Interviewer: How does a binder grip a surface that mixes acidic side chains with a lysine, a tyrosine and exposed backbone? That is the problem posed by this site on a PRC-barrel domain-containing protein from Candidatus Accumulibacter.

The target sequence is: MWASTLLDYTIYSHEGEKVGDIKDFMLDVRSGKVLYALLSFGAIVGMGEKVFPVPWDALTVDARQERVVLNVAKAGLQDAPGFHKNSSPNIADPSWVREIHLYYGIRHQHQNAQG

The starting nanobody is: QVQLVESGGGLVQAGGSLRLSCAASGFTGIIRDVHWYRQAPGKEREWVAAIIWRSGITHYADSVKGRFTISRDNAKNTVYLQMNSLKPEDTAVYYCNVQLRLSIREREEYWGQGTQVTVSA

Here is the predicted structure of the unmutated complex.
């Protein structure tokens, strides 16, 4: 699939609610792996300049419906770690990686463990 | 200059129907998708429906599935929202949101001014 095609897809929660749009991808250039999709909450006033890195493993591409599905409920994104697009963090910084992993790992674990 | 002209709002009794229109003009990019949002007084704006411009694939919020239908006319750059079986809780200002792709890296969104829909019991 072309990266440009994927950038045209809108992100939806697993419950079918619109979450946002992909602004960009963050790659590991040595491996060629996509590390994060950079999400924008287009409808949130005053936060339109923030970008939210979402680990690739938290996303499912649905080519039949021409959308991307995020494995987190829309309500669970209110506290998502993000940054202003004018001051990108050093993504190699272990504290940033740990914060993002914890957030998406904790959300998955809580959803699965609340049986 | 990009212009979005929304129309079709009004007052209607519960159980009635309305058809909203959003005509887009003055843009230089490619329409990616078009959305309808709504905002009731004192509430947050909520997403209602989407249509992907090229494919015609549609998506709906659960609160409107089976009652609302989004459609498009490619030749007129116009999107419609057919609203059937209207309920008082559908009362809101309805906004058209157009997502444009200008280039592989440049995307813009535009909002209409809104059209009022009022559903009386």
């Amino acid at each position: 699939m072309w990266a440009s095609t994927l950038l045209d897809y809108t992100i939806y929660s697993h419950e079918g609610e619109k979450v946002g749009d992909i602004k960009d991808f963050m790659l590991d250039v040595r491996s060629g792996k996509v590390l994060y999709a950079l999400l924008s909450f287009g409808a949130i006033v005053g936060m339109g300049e923030k970008v939210f890195p979402v680990p690739w493993d938290a996303l499912t591409v649905d080519a039949r419906q021409e959308r991307v599905v995020l494995n987190v409920a829309k309500a669970g994104l209110q506290d998502a770690p993000g940054f202003h697009k004018n001051s990108s963090p050093n993504i190699a910084d272990p504290s940033w990686v740990r914060e993002i992993h914890l957030y998406y790992g904790i959300r998955h674990q809580h959803q699965n463990a609340q049986g | 200059q990009v212009q979005l002209v929304e129309s079709g709002g009004g007052l209607v009794q519960a159980g009635g129907s309305l058809r909203l229109s959003c005509a887009a003009s003055g843009f230089t990019g490619i329409i990616r998708d078009v959305h309808w949002y709504r905002q009731a007084p004192g509430k947050e704006r909520e997403w209602v429906a989407a249509i992907i411009w090229r494919s015609g694939i549609t998506h709906y919020a659960d609160s409107v599935k089976g009652r609302f239908t989004i459609s498009r006319d490619n030749a007129k750059n116009t999107v419609y929202l057919q609203m059937n079986s209207l309920k008082p809780e559908d009362t809101a200002v309805y906004y058209c949101n157009v997502q444009l792709r200008l280039s592989i890296r440049e995307r813009e969104e535009y909002w209409g001014q809104g059209t009022q829909v009022t559903v009386s019991a």

Designer: It has to reconcile charge, hydrogen bonding and shape. Every structure and outcome here is computed, not measured. Numbering runs sequentially along each chain, without an antibody scheme. Each mutant is compared with the reference, the best design so far.

Interviewer: What happens with p.Arg32Leu and p.Ile57Val in the nanobody?

Designer: Arg32, in CDR1, forms salt bridges with target Asp8 and Asp21, while Ile57, in CDR2, rests against target Gln65 and Glu66. The mutant is expected to be a weaker binder. It has no reliable docking position, perhaps because leucine cannot pair with those acids.

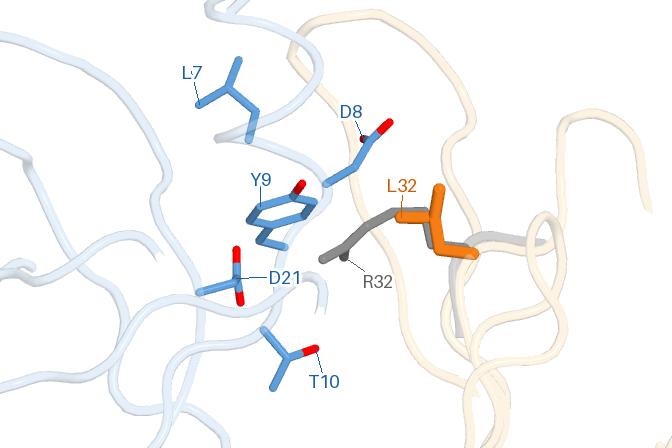
The site of p.Arg32Leu near target Asp8 and Asp21, with old side chains gray, new ones orange and target residues blue in the close-ups. Here and below, any dashes link polar atoms that lie close in one sampled model; the text goes by what most predictions agree on, which may be fewer bonds.

Interviewer: And p.His59Ser with p.Arg107Tyr?

Designer: His59, in CDR2, lies against target Tyr12, Gln65 and Arg67 and hydrogen-bonds to the Gln65 backbone. Arg107, in CDR3, bonds to the target backbone at Leu7 and Ile22. The calculation strongly disfavors the pair, and the placement becomes uncertain. Losing either the ring or the positive charge could be responsible.

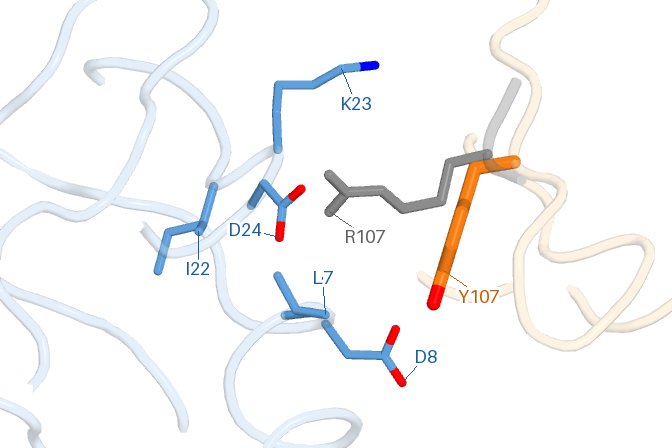
A view of p.Arg107Tyr, overlaid on the earlier pose, near target Leu7 and Ile22.

Interviewer: What about p.Asp33Asn and p.Glu106Asn?

Designer: Asp33, in CDR1, hydrogen-bonds to target Thr10; Glu106, in CDR3, has no lasting partner. The modelled interface improves, and this becomes the reference. Asn33 bonds to the target's Asp8 backbone, while Asn106 stays free. Binder Arg32 shifts its backbone bond to target Leu7 and loses its bridge to Asp21. Shedding negative charge near an acidic surface may help, though neither mutation is isolated.

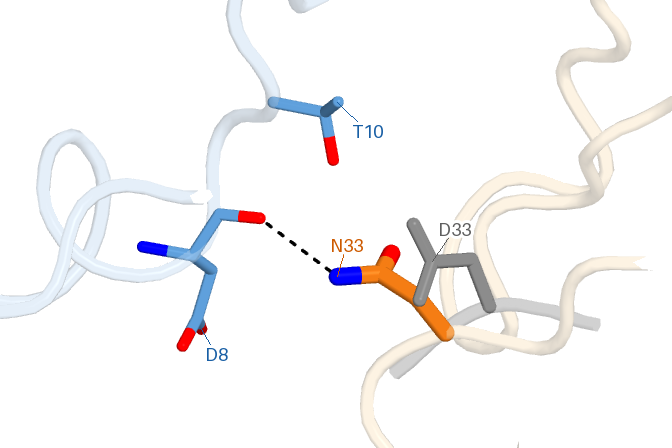
The site of p.Asp33Asn beside target Asp8 and Thr10.

Interviewer: How do p.Ile52Asp, p.Arg54Lys and p.Glu109Tyr fare?

Designer: In CDR2, Ile52 leans on target Glu66 and Arg54 makes no steady contact. Glu109, in CDR3, sits near the like-charged target Asp21. The combination is predicted to be very harmful. No convincing complex emerges; placing aspartate beside Glu66 plausibly costs more than relieving the other repulsion gains.

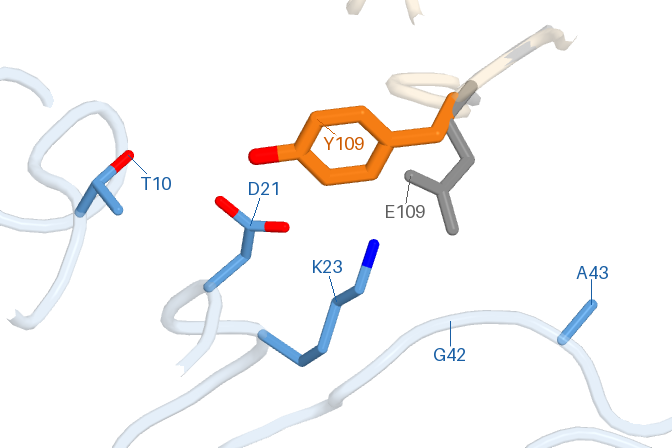
A view of p.Glu109Tyr, overlaid on the earlier pose, near target Asp21 and Lys23.

Interviewer: Take p.Ser55Met with p.Arg107Ser.

Designer: Ser55, in CDR2, hydrogen-bonds to target Glu66. Arg107 now touches target Leu7 and forms a salt bridge with Asp8. These mutations are predicted to diminish binding sharply. The pose is unresolved, but methionine lacks the hydroxyl and serine lacks arginine's reach and charge, so both polar links probably go.

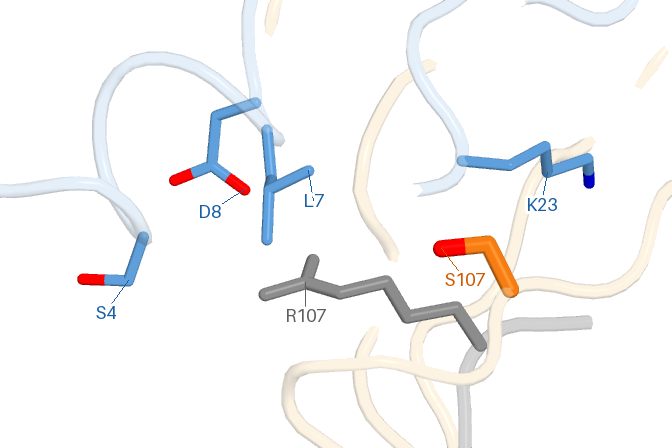
The site of p.Arg107Ser near target Leu7 and Asp8.

Interviewer: What of p.Ile52Gln and p.Glu109Arg?

Designer: The old residues again adjoin target Glu66 and Asp21, respectively. The modelled interface deteriorates greatly. Yet Gln52 keeps its Glu66 contact and bonds to the target's Asp8 backbone, and Arg109 pairs with Asp21. Arg109 also approaches the positive target Lys18, which loses its hydrogen bond to binder His35. One repulsion may simply have replaced another.

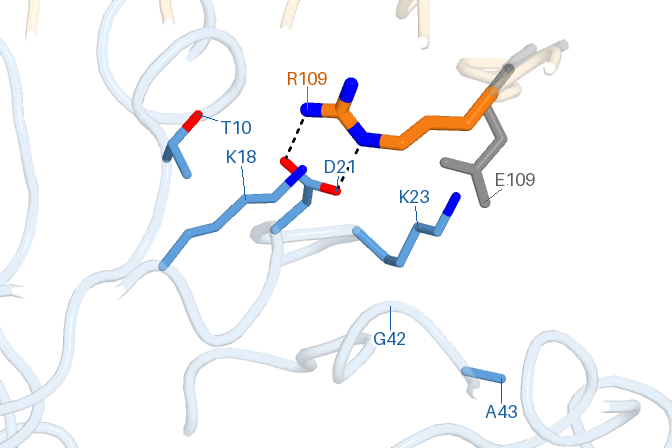
The site of p.Glu109Arg with target Lys18 and Asp21.

Interviewer: Suppose the mutations are p.His59Ile and p.Arg101Val.

Designer: His59 still contacts target Tyr12, Gln65 and Arg67. Arg101, in CDR3, has no consistent partner in this reference. A much weaker binder is expected, with no dependable pose. Isoleucine cannot reproduce histidine's flat, polar ring, and losing arginine's charge may also matter.

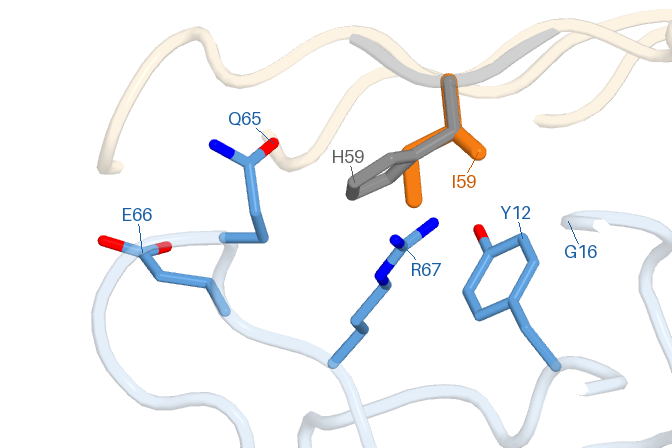
A view of p.His59Ile, overlaid on the earlier pose, near target Tyr12, Gln65 and Arg67.

Interviewer: What do p.His35Phe and p.Arg54Lys do?

Designer: His35, in CDR1, touches and hydrogen-bonds to target Lys18, whereas Arg54 is unengaged. The pair is favored by the calculation and carried forward. Phe35 lies against target Thr10 and Lys18, Lys54 stays unengaged, and binder Arg32 regains its bond to the target's Asp8 backbone. A nonpolar ring may suit threonine's methyl group and lysine's hydrocarbon stem, although the two mutations share the result.

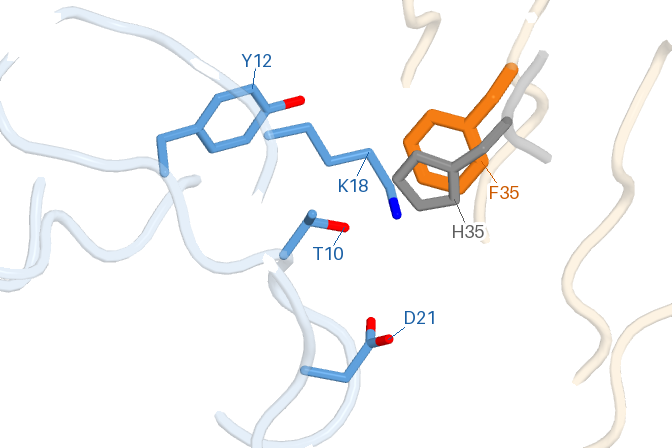
The site of p.His35Phe beside target Thr10 and Lys18.

Interviewer: And p.Ser55Glu together with p.Arg107Leu?

Designer: Ser55 bonds to target Glu66. Arg107 contacts target Leu7, pairs with Asp8 and bonds to the Ser4 backbone. This mutant is heavily disfavored by the calculation and finds no settled orientation. Glutamate would face another acid, while leucine cannot replace arginine's polar interactions.

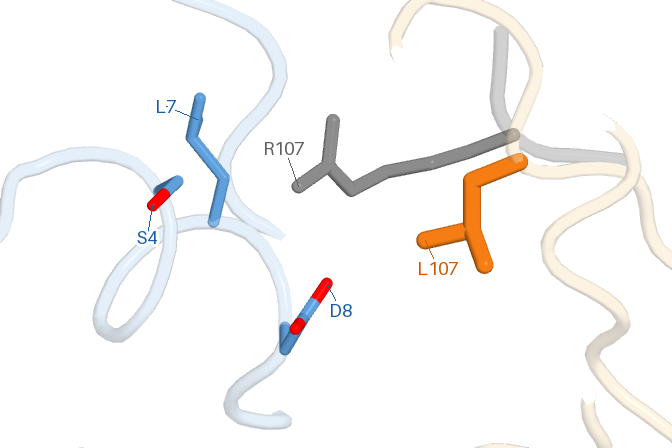
A view of p.Arg107Leu, overlaid on the earlier pose, near target Ser4, Leu7 and Asp8.

Interviewer: Where do p.His59Glu and p.Ile104Leu lead?

Designer: His59 occupies its patch around target Tyr12, and Ile104, in CDR3, touches target Ser4. Predicted binding diminishes steeply. There is no trustworthy pose to inspect, but I suspect the lost ring, since serine and isoleucine at 59 also accompany large setbacks.

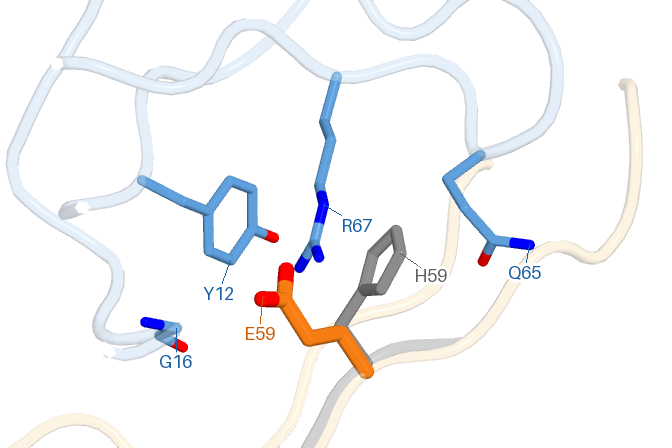
A view of p.His59Glu, overlaid on the earlier pose, near target Tyr12, Gln65 and Arg67.

Interviewer: Consider p.Ile52Val, p.Ile104Leu and p.Arg107Lys.

Designer: The isoleucines touch target Glu66 and Ser4, respectively, and Arg107 engages target Ser4, Leu7 and Asp8. The trio is predicted to boost binding and becomes the reference. Val52 and Leu104 keep their partners. Lys107 pairs with target Asp21 and bonds to the Leu7 backbone, as binder Arg101 now does too, while binder Arg32 loses its backbone bonds. Keeping the charge while redirecting it may help, but no mutation earns sole credit.

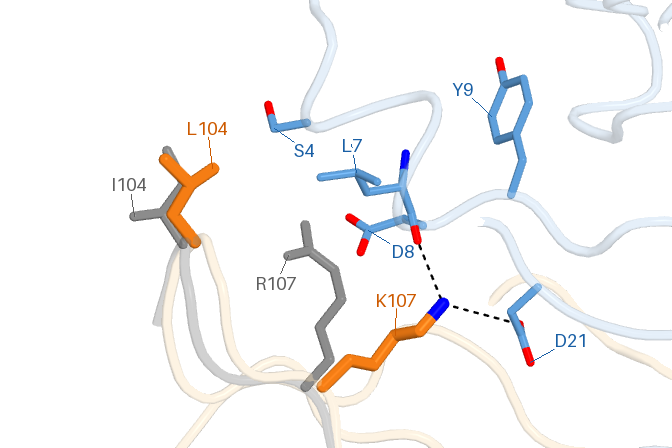
The sites of p.Arg107Lys and p.Ile104Leu near target Ser4, Leu7 and Asp21.

Interviewer: How about p.Phe35Glu and p.Ser55Lys?

Designer: Phe35 covers target Thr10 and Lys18, and Ser55 bonds to target Glu66. The pair is predicted to be severely harmful, leaving the docking undefined. Both new charges look complementary on paper, but they may not make up for a lost ring and a small, well-placed hydroxyl.

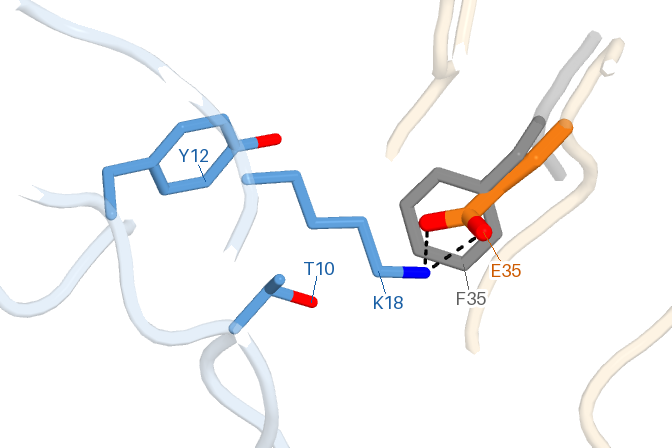
The site of p.Phe35Glu near target Thr10, Tyr12 and Lys18.

Interviewer: What follows from p.Asn33Val and p.Gln99Phe?

Designer: Asn33 bonds to the target's Asp8 backbone, and Gln99, in CDR3, to target Asp21. The mutant is expected to be a far weaker binder, and its placement is unreliable. Neither new side chain can donate a hydrogen bond, which likely leaves polar groups unsatisfied.

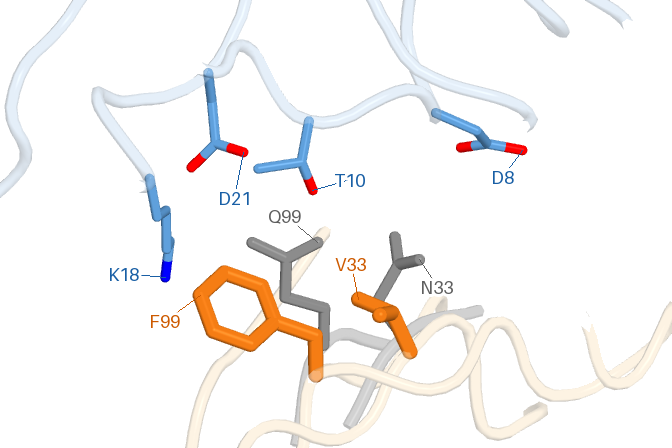
The sites of p.Gln99Phe and p.Asn33Val near target Asp8 and Asp21.

Interviewer: And p.Asn33Thr with p.Phe35Leu?

Designer: The old residues hold the target's Asp8 backbone and its Thr10 and Lys18 side chains, respectively. The calculation disfavors this by a wide margin and yields no clear arrangement. Threonine may fall short of asparagine's reach, and leucine offers no flat aromatic face.

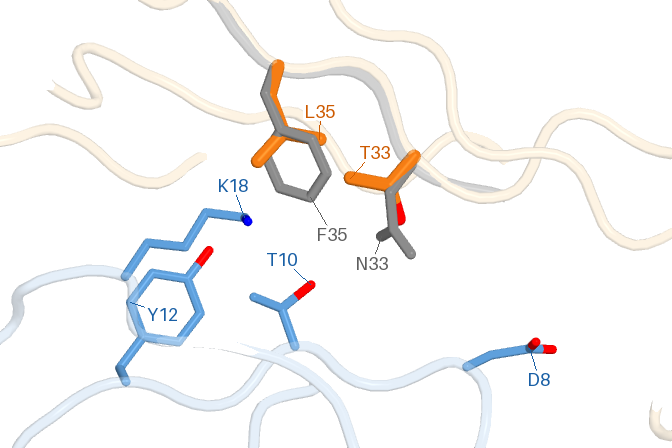
A view of p.Phe35Leu and p.Asn33Thr, overlaid on the earlier pose, near target Asp8, Thr10 and Lys18.

Interviewer: What comes of p.Ala50Arg and p.Ile57Val?

Designer: Ala50, in CDR2, only grazes target Tyr12, while Ile57 rests on target Gln65 and Glu66. The modelled interface deteriorates substantially. Arg50 bonds to target Thr10, Tyr12 and the Glu66 backbone, but Val57 retains only Gln65. Binder Arg101 loses its bond to target Leu7, and binder Lys107 its bridge to target Asp21. The bulky arginine may gain local bonds at CDR3's expense.

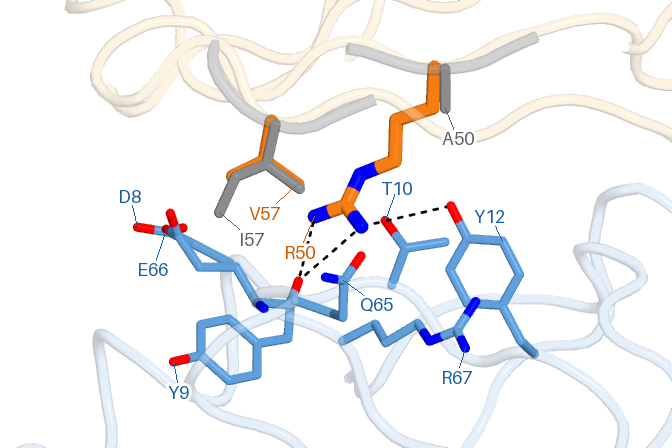
The sites of p.Ala50Arg and p.Ile57Val near target Thr10, Tyr12, Gln65 and Glu66.

Interviewer: What about p.Asn33Asp and p.Ile57Leu?

Designer: Asn33 bonds to the target's Asp8 backbone, and Ile57 contacts target Gln65 and Glu66. These mutations are predicted to be highly harmful. Leu57 keeps both partners, but Asp33 returns to target Thr10 and the nanobody shifts. Binder Arg32 gains bonds, while Phe35, Tyr37 and Trp47 lose contacts with target Thr10, Lys18 and Tyr12, respectively. Weakening that aromatic patch probably outweighs the gains.

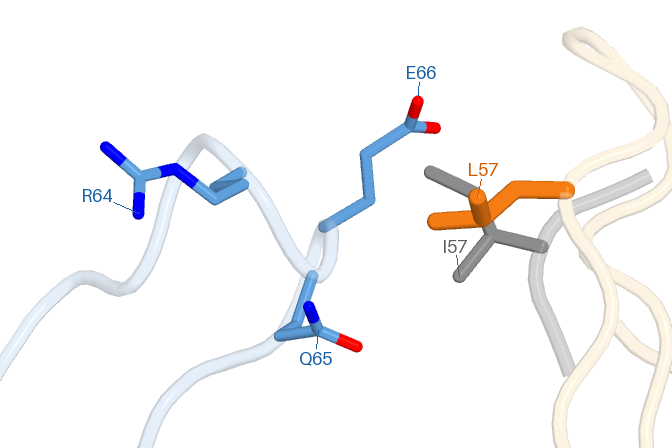
The site of p.Ile57Leu near target Arg64, Gln65 and Glu66.

Interviewer: Which design stands best overall?

Designer: The one carrying p.Asp33Asn, p.His35Phe, p.Ile52Val, p.Arg54Lys, p.Ile104Leu, p.Glu106Asn and p.Arg107Lys. It is expected to be a much stronger binder than the start, and its interface is confidently predicted.

Its sequence is: QVQLVESGGGLVQAGGSLRLSCAASGFTGIIRNVFWYRQAPGKEREWVAAIVWKSGITHYADSVKGRFTISRDNAKNTVYLQMNSLKPEDTAVYYCNVQLRLSLRNKEEYWGQGTQVTVSA

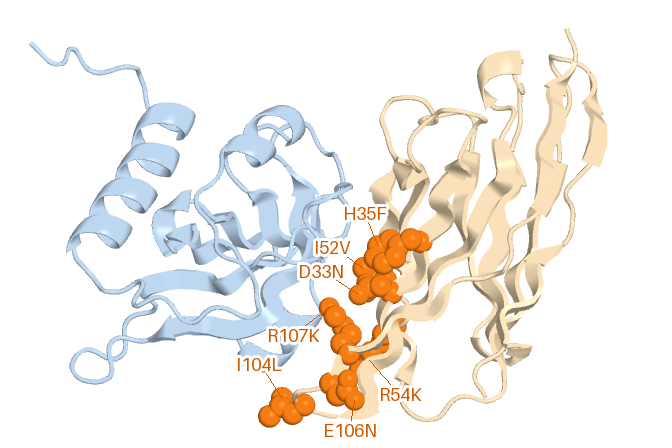
The final complex, with the target pale blue, the binder pale orange and side chains differing from the start as orange spheres.

Interviewer: So what does this target want from a binder?

Designer: The predictions favor positive charges and hydrogen-bond donors around target Leu7, Asp8 and Asp21, supplied by binder Arg32, Arg101, Lys107 and the neutral Asn33 and Gln99. They favor rings over target Thr10, Tyr12 and Lys18: binder Phe35, with framework Tyr37 and Trp47. Around target Gln65 and Glu66, they favor binder His59, a small hydroxyl at 55 and branched nonpolar side chains, Val52 and Ile57.

Because the mutations come in groups, individual preferences remain inferences. Still, the predictions argue against acids facing acids, bulk at binder positions 50 and 55, losing the charge at 107 or the rings at 35 and 59, and adding salt bridges at the cost of existing contacts.